# A minibinder against chorismate lyase

An arginine stands among leucines on one face of chorismate lyase from Zetaproteobacteria, putting a positive charge in an otherwise oily patch. The binder designed against this face is a 65-residue miniprotein with three strands and a helix. All structures and binding effects described here are computed, and none has been measured.

Target sequence: MSGILARESWLEAPSWRATDTGQIASDLQCDVLTVTTSLTRFLEKKYQLRLEVFVHEQFIDAPTVVEATLLNIDTSSRCLRRKVSLLFRKESMFDAESVLPLDVLPTTLMAELEAGQRPLANLLSDRGLSLSRTDLSIAHIQGPSIYEHLWARRSVLRSESGATALVTEVFHETFWRKLHYLCQSM

Starting binder: GFTIDFEIDRIVVDKAGDRYHQLTVVRTDDDGEEEVFVVYVPTRITSRADIRADARAQVAILASQ

Folding the sequences together gives this model.
């Protein structure tokens, strides 16, 4: 997926629908591609589509220049790289790749630890499970690959504790056919 | 919400020489559904409580799409 991050024309989600690319998407595609909450929970709640995660590979790697820029980290950073497919009945609905910096504590926690004012455990015990999705951008893949002509999105997930990940998702055609079928049968 | 339980498996060293606790983490959501993750916590984080907090944040992100 690093190739599509560098090569493809990414459009920010708030303005994407008004573009030529956004106008070729169906209403269903627009609704799904612009989800800012948990995508898997959205699919489960709205379409009763429960997906299984298959982990293809996971390893520690350096980010590419593009990934480092999107995450606002140095290219010398160590990241967890995790490649998965989201399956329904053993069929891949979409593929995802996450790049997660491993040595990041929240800046406020680091300042408090350095000052010796509060134990890290007390600071983290006050934190909820709140995640935010920022910098959501959408592409229609044009470059030659196994993903050619598929919809993709990228975003940065952030926790209140300061952990982040760049998540890139590519949706197979069978995913859109499945959702279309589920919409008509409801 | 979710909870985690974890074991510290071993220390691993990456190509740059940085050292990590390798953890096997079981995430349990509010419905009781369990998912297993393998995550890495830098060894500069030494207390179990701090390791848990970092692992929890990583797992929260990895469980979301």
């Amino acid at each position: 997926m690093s190739g599509i991050l560098a090569r493809e024309s990414w459009l920010e989600a708030p303005s994407w629908r008004a573009t030529d690319t956004g106008q070729i998407a169906s209403d269903l595609q627009c609704d799904v591609l612009t989800v800012t909450t948990s995508l898997t929970r959205f699919l489960e709640k709205k379409y009763q589509l429960r997906l299984e995660v298959f982990v293809h590979e996971q390893f520690i790697d350096a980010p590419t220049v593009v990934e480092a820029t999107l995450l606002n980290i140095d290219t010398s950073s160590r990241c967890l790289r995790r490649k998965v497919s989201l399956l329904f009945r053993k069929e891949s609905m979409f593929d995802a790749e996450s790049v997660l910096p491993l040595d990041v504590l929240p800046t406020t926690l680091m300042a408090e630890l350095e000052a010796g004012q509060r134990p890290l455990a007390n600071l983290l015990s006050d934190r909820g499970l709140s995640l935010s999705r920022t910098d959501l951008s959408i592409a229609h893949i044009q470059g030659p690959s196994i993903y050619e002509h598929l919809w993709a999105r990228r975003s940065v997930l952030r926790s209140e504790s300061g952990a982040t990940a760049l998540v890139t998702e590519v949706f197979h055609e069978t995913f859109w056919r499945k959702l279309h079928y589920l919409c008509q049968s409801m | 919400g979710f909870t985690i339980d974890f074991e510290i498996d071993r220390i691993v060293v990456d190509k740059a020489g940085d050292r990590y606790h390798q953890l096997t983490v079981v995430r349990t959501d509010d419905d009781g559904e369990e998912e297993v993750f393998v995550v890495y916590v830098p060894t500069r984080i030494t207390s179990r409580a701090d390791i848990r907090a970092d692992a929890r944040a990583q797992v929260a992100i990895l469980a979301s799409q």

That arginine is the target's R82, and the binder's F37 and L62 start out resting against it. Each round mutates the current lead, meaning the best design so far, and is judged against it.

## The helix and the target's leucine-rich face

Problem: What does F2L+I61F do, changing the binder's first strand and its helix?

Solution: The pair is predicted to be severely damaging. In the starting design, F2 lies against target L129, while I61 nestles among target L100, L157, A163, T164 and A165. The variant has no reliable modelled pose. A phenyl ring may be too bulky for the space isoleucine fills, though either mutation could be responsible. The starting design remains the lead.

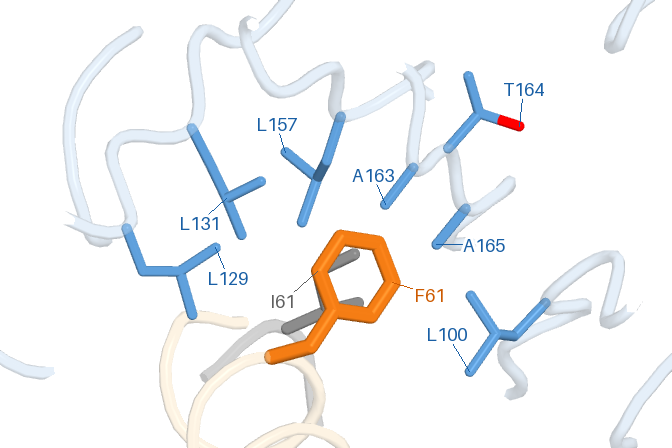
I61F near target L100, L157 and A163, with the old side chain gray, the new one orange and target residues blue. Throughout, dashed lines are the polar contacts of just the one model drawn; only those that persist from model to model count as bonds in the text.

Problem: How does R56Y+A57N, in the middle of the helix, affect binding?

Solution: Predicted affinity hardly moves. Y56 leans on target L129 as the arginine did, and N57 makes hydrogen bonds to target S159 and S161, which alanine only grazed. Binder A60, meanwhile, loses target L131. New hydrogen bonds may merely repay the cost of displacing water, and the pair is not kept.

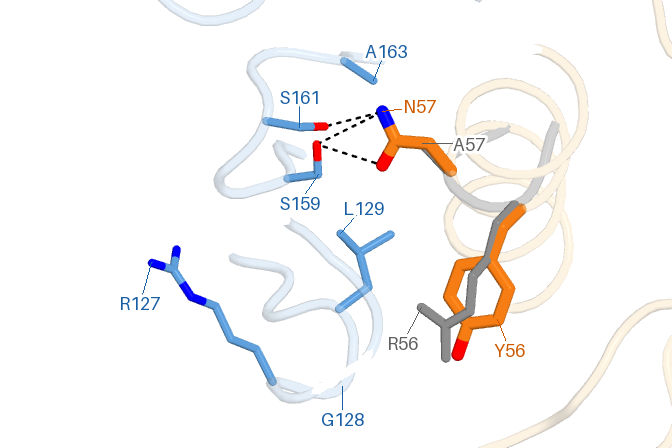
R56Y+A57N beside target L129, S159 and S161.

Problem: What follows from S64W, at the tip of the helix?

Solution: The design is predicted to bind much more tightly. Serine scarcely reached target L131 and L157. Tryptophan covers both, extends to target T37, S38, S132 and R133, and comes with a backbone hydrogen bond to S38. Its broad ring probably fills a hollow that serine left open. This becomes the current lead.

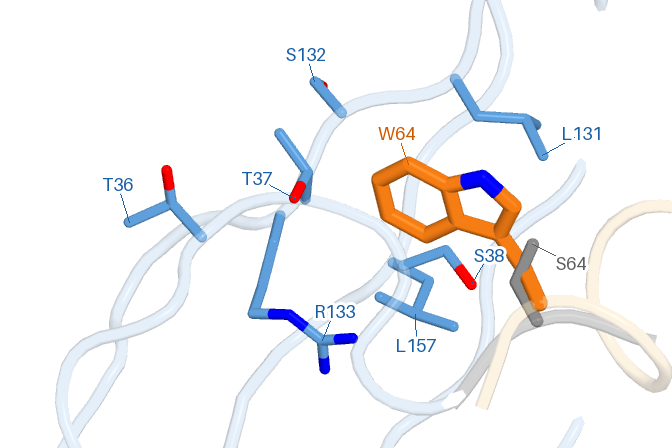
S64W among target T37, S38, L131, R133 and L157.

## The helix and the loop before it

Problem: How does the lead respond to R44V+Q58M, in the loop and helix?

Solution: Predicted affinity falls. M58 keeps glutamine's contact with target L100 and adds target L102, but V44 gives up arginine's light touch on target D103, L105 and M110. A long, positive side chain may suit the acidic D103 better, although the two effects cannot be separated. The pair is dropped.

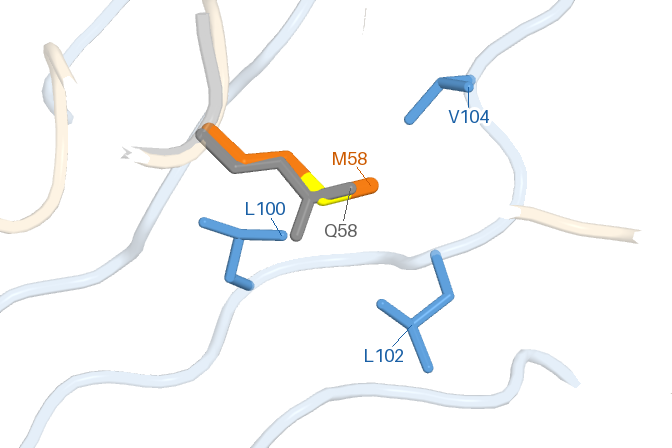
Q58M next to target L100, L102 and V104.

Problem: What about I45E, one step along the same loop?

Solution: This variant is predicted to bind worse and is set aside. Neither isoleucine nor glutamate holds a lasting contact with the target, so the contacts offer no explanation.

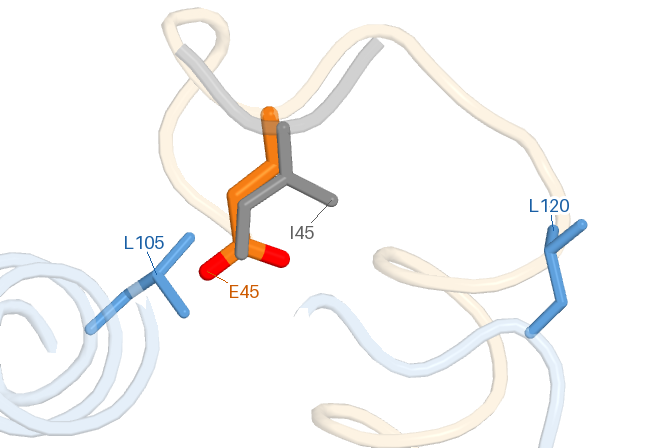
I45E with target L105 and L120.

Problem: What happens with R56K+L62K, placing two lysines in the helix?

Solution: Predicted affinity drops sharply, and the lead stands. R56 only brushed target L129, whereas L62 sat against target R82 and L100. No dependable pose emerges for the variant. A plausible cause is that K62 brings a positive charge beside R82 while removing nonpolar packing, but it is not tested alone.

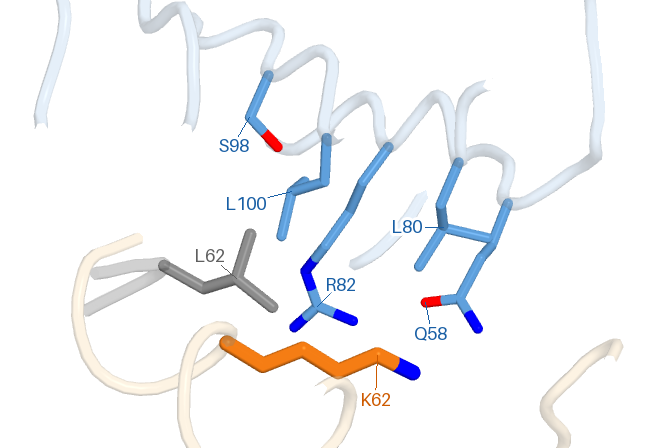
L62K facing target L80, R82 and L100.

## The strands and loops

Problem: How does D14W+Y40S, on the first and third strands, fare?

Solution: It is predicted to bind more weakly. D14 touched target I60 and formed a salt bridge with target R78, and tryptophan keeps neither. Y40 spanned target I60, L80 and L102, while serine reaches only L102. Binder F2 and I4 gain backbone hydrogen bonds to the target, but these apparently do not offset the lost charge pair and ring. Both mutations are discarded.

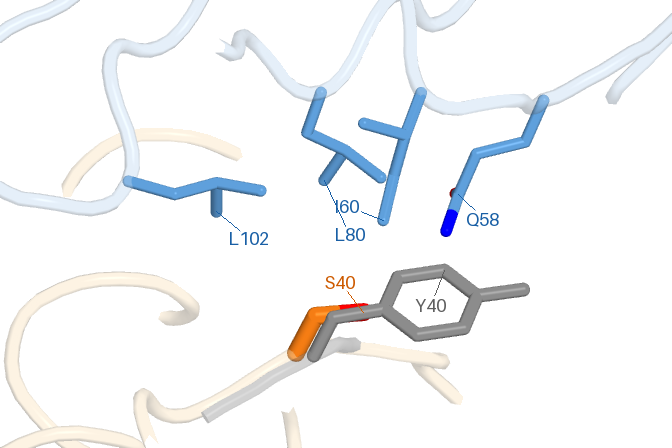
Y40S near target I60, L80 and L102.

Problem: What does the charge reversal E33R do on the third strand?

Solution: The reversal is predicted to be advantageous. E33 paired with target R50 in the starting design, but has no stable partner in the current lead. R33 forms a salt bridge with target E44, which seems to outweigh the like charge of R50 nearby. E33R joins S64W in the lead.

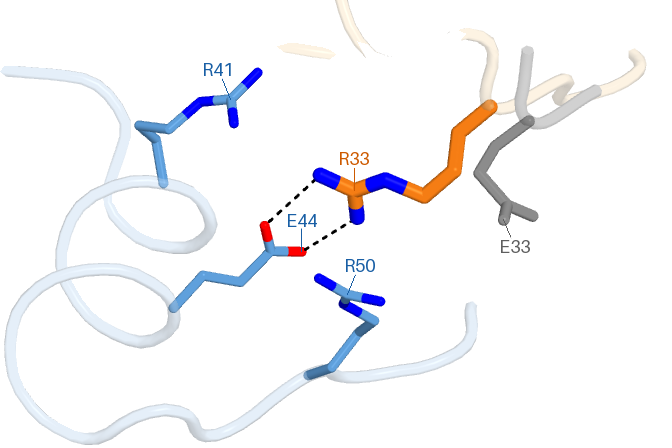
E33R with target R41, E44 and R50.

Problem: What comes of K15Y+A53W, in a loop and the helix?

Solution: The variant is predicted to bind far worse and cannot be placed on the target with confidence. K15 was only just in reach of target R78, while A53 fitted against target L120 and L124. Tryptophan may overcrowd that spot, though the tyrosine could also contribute. Neither is kept.

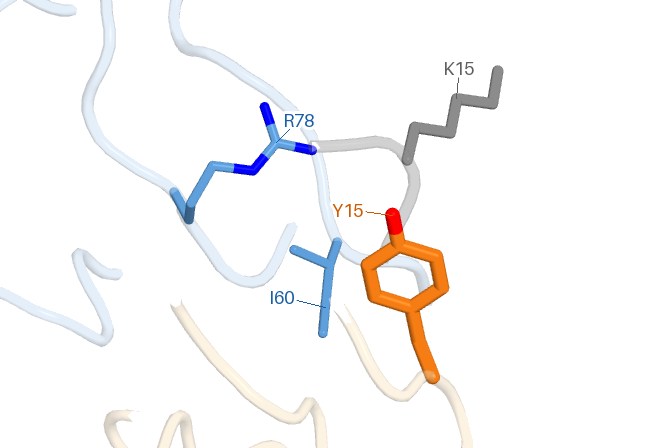
K15Y near target I60 and R78, with the variant laid onto the earlier design's pose.

Problem: Where does R44L+R52T, exchanging a loop arginine and a helix arginine, leave the design?

Solution: The exchange is predicted to be damaging, so the lead is unchanged. R44 lay against target M110, and leucine loses that contact. Position 52 has no persistent contact before or after. As with valine, a shorter nonpolar residue at 44 may lack the reach, but again a second mutation clouds the inference.

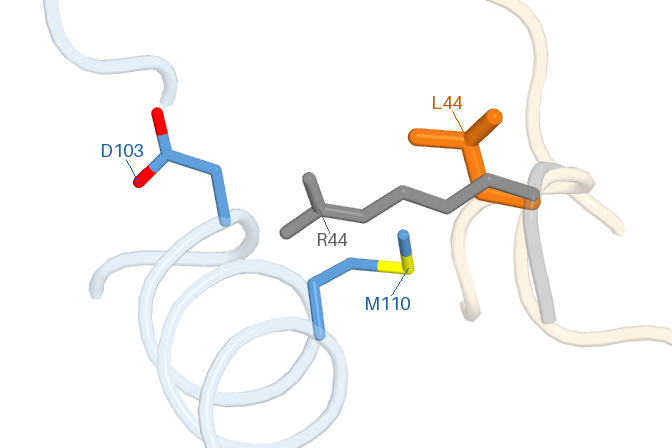
R44L beside target D103 and M110.

## The helix and the charged rim

Problem: What is the effect of D50A+D54R, early in the helix?

Solution: Predicted affinity rises. D50 hydrogen-bonded to the backbone of target L120 and A121, and D54 was almost out of reach of L120. Now A50 rests on target E114, while R54 forms a salt bridge with E114 and a hydrogen bond to the backbone of target V104. Binder A53 trades target L120 and L124 for M110. Removing two negative charges and adding a positive one probably suits the acidic E114. Both mutations enter the lead and share the credit.

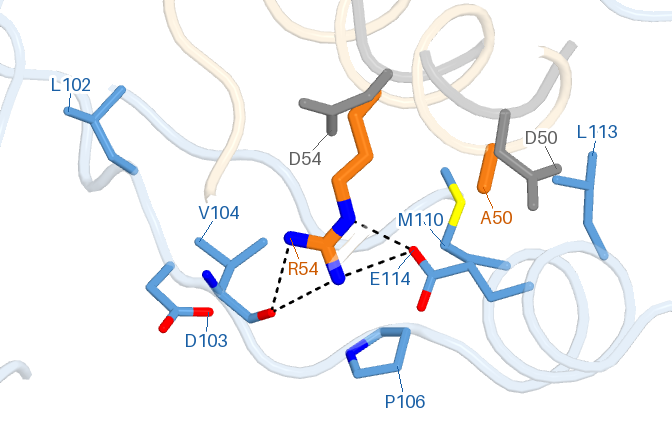
D50A+D54R near target V104, M110 and E114.

Problem: How does A57Q+W64Y, further along the helix, compare?

Solution: Weaker binding is predicted. Q57 improves on alanine's faint contacts, meeting target L129 and A163 and hydrogen-bonding to target S161. Y64 retains much of tryptophan's footprint but loses target S132 and R133, and binder R56 lets go of target D126. The smaller ring may fill the hollow less well, though Q57 could share the blame. The lead keeps A57 and W64.

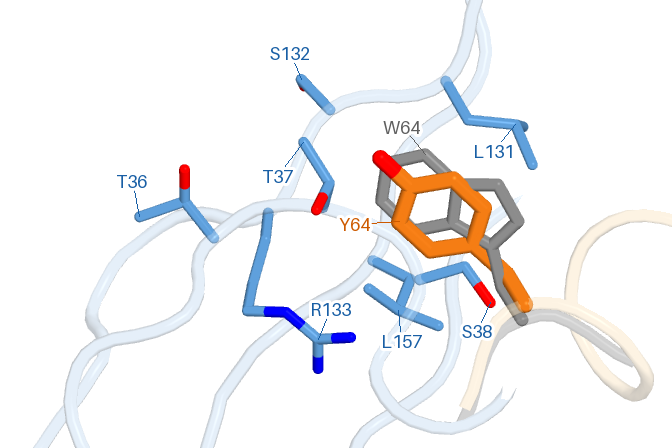
W64Y among target S38, L131, S132, R133 and L157.

Problem: What does R33F+R54A do to the third strand and helix?

Solution: Predicted affinity falls, and the pair is not adopted. F33 still lies against target R50 but cannot make the salt bridge to target E44. A54 loses both target E114 and the V104 backbone. Binder D31 picks up a salt bridge with R50, apparently too little to compensate. The result fits a role for these arginines without showing which matters more.

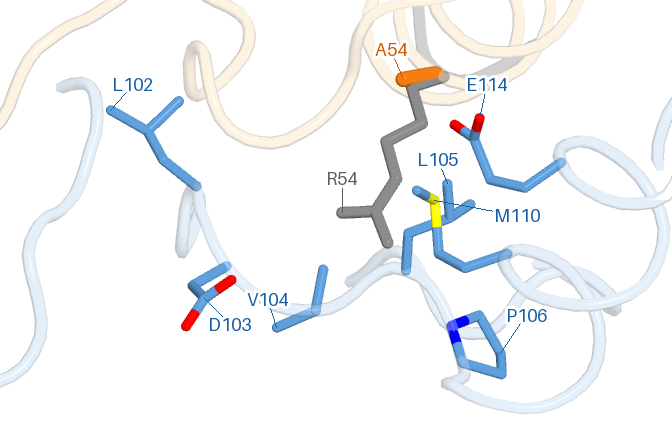
R54A near target V104 and E114.

## The third strand and the helix tip

Problem: Does A63H, near the end of the helix, alter anything?

Solution: It is predicted to be tolerated, with no gain to carry forward. Alanine skims target S38 and T40, and histidine skims only T40. The position seems to lie at the fringe of the interface.

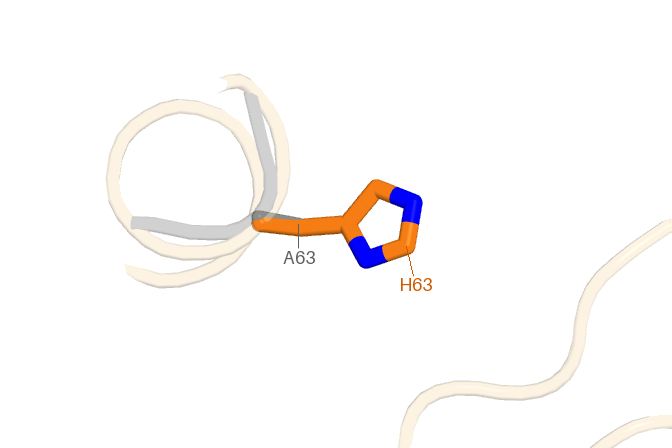
A63H, with no target residue close enough to be drawn.

Problem: How does F37M, on the third strand, turn out?

Solution: Predicted binding stays about level. Phenylalanine lies against target R82, whereas methionine hardly reaches it. Aromatic rings often pair well with arginine, but this contact appears dispensable. The lead retains F37.

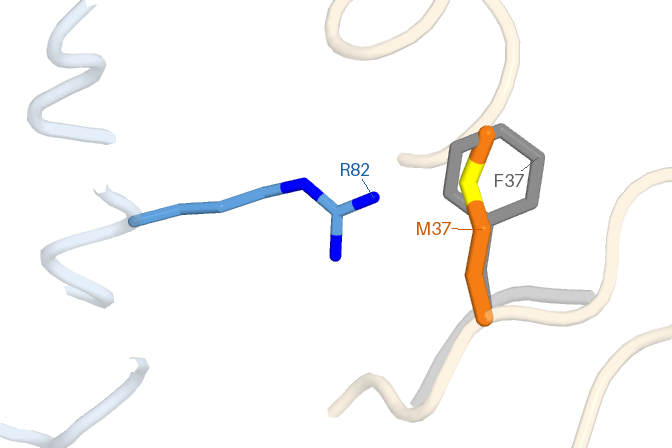
F37M beside target R82.

Problem: What about E35M, on the same strand?

Solution: The swap is predicted to be neutral and is not taken up. Glutamate only brushed target V53 and R82, while methionine settles against V53. That small nonpolar contact seems to add little overall.

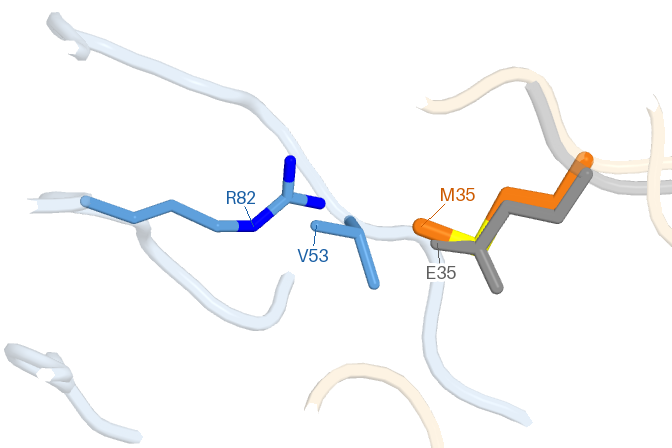
E35M near target V53 and R82.

Problem: What happens when Y40F removes a hydroxyl from the third strand?

Solution: Predicted affinity is essentially unchanged, and Y40 stays. Phenylalanine covers target I60, L80 and L102 just as tyrosine does. Together with the earlier serine variant, this suggests that the ring is the useful part.

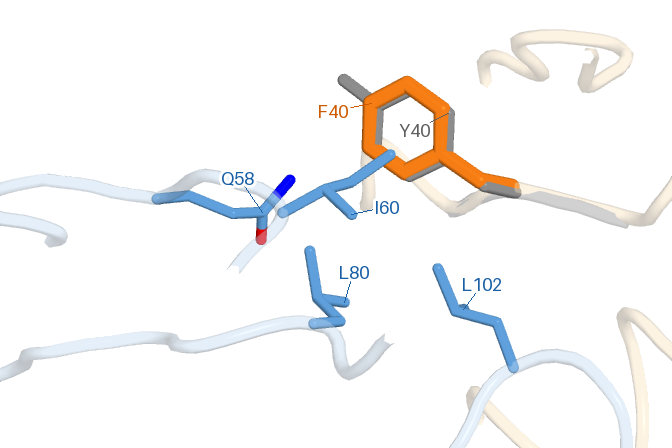
Y40F against target I60, L80 and L102.

Problem: What does W64Q do at the helix tip?

Solution: The variant is predicted to bind more weakly and is left behind. Glutamine keeps target S38 and L131, including a hydrogen bond to the S38 backbone, but loses target T37, S132, R133 and L157. Since this mutation comes alone, it supports the idea that the site rewards tryptophan's broad surface.

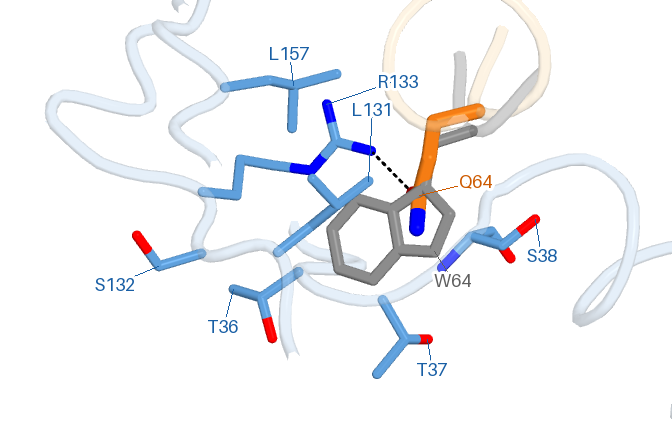
W64Q among target T37, S38, L131, R133 and L157.

## The whole interface

The best design carries E33R+D50A+D54R+S64W. It is predicted to bind far better than the starting design, with a confidently modelled interface.

Final binder: GFTIDFEIDRIVVDKAGDRYHQLTVVRTDDDGREEVFVVYVPTRITSRAAIRARARAQVAILAWQ

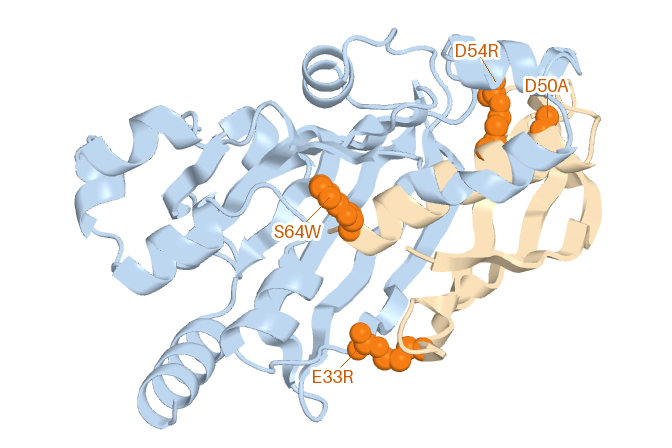
The final complex, with the target pale blue, the binder pale orange and the side chains that differ from the start as orange spheres.

The predictions most clearly favor tryptophan at binder position 64, spanning target T37, S38, L131, S132, R133 and L157. They also favor an aromatic ring at 40 over target I60, L80 and L102, and keeping the aliphatic I61 and L62 against the leucine-rich face.

Around the rim, they favor matching charges: arginine at binder position 33 for target E44, and arginine at 54, together with alanine at 50, for target E114. Binder D14 and R44, which pair with target R78 and D103 in the final model, appear worth keeping, as does I45, for reasons the contacts do not reveal. Binder positions 35, 37 and 63 accept the substitutions tried.

The predictions argue against smaller side chains at binder position 64. On the weaker evidence of paired mutations, they also discourage bulky rings at 53 and 61, serine at 40, and a positive charge at 62 beside the target's R82.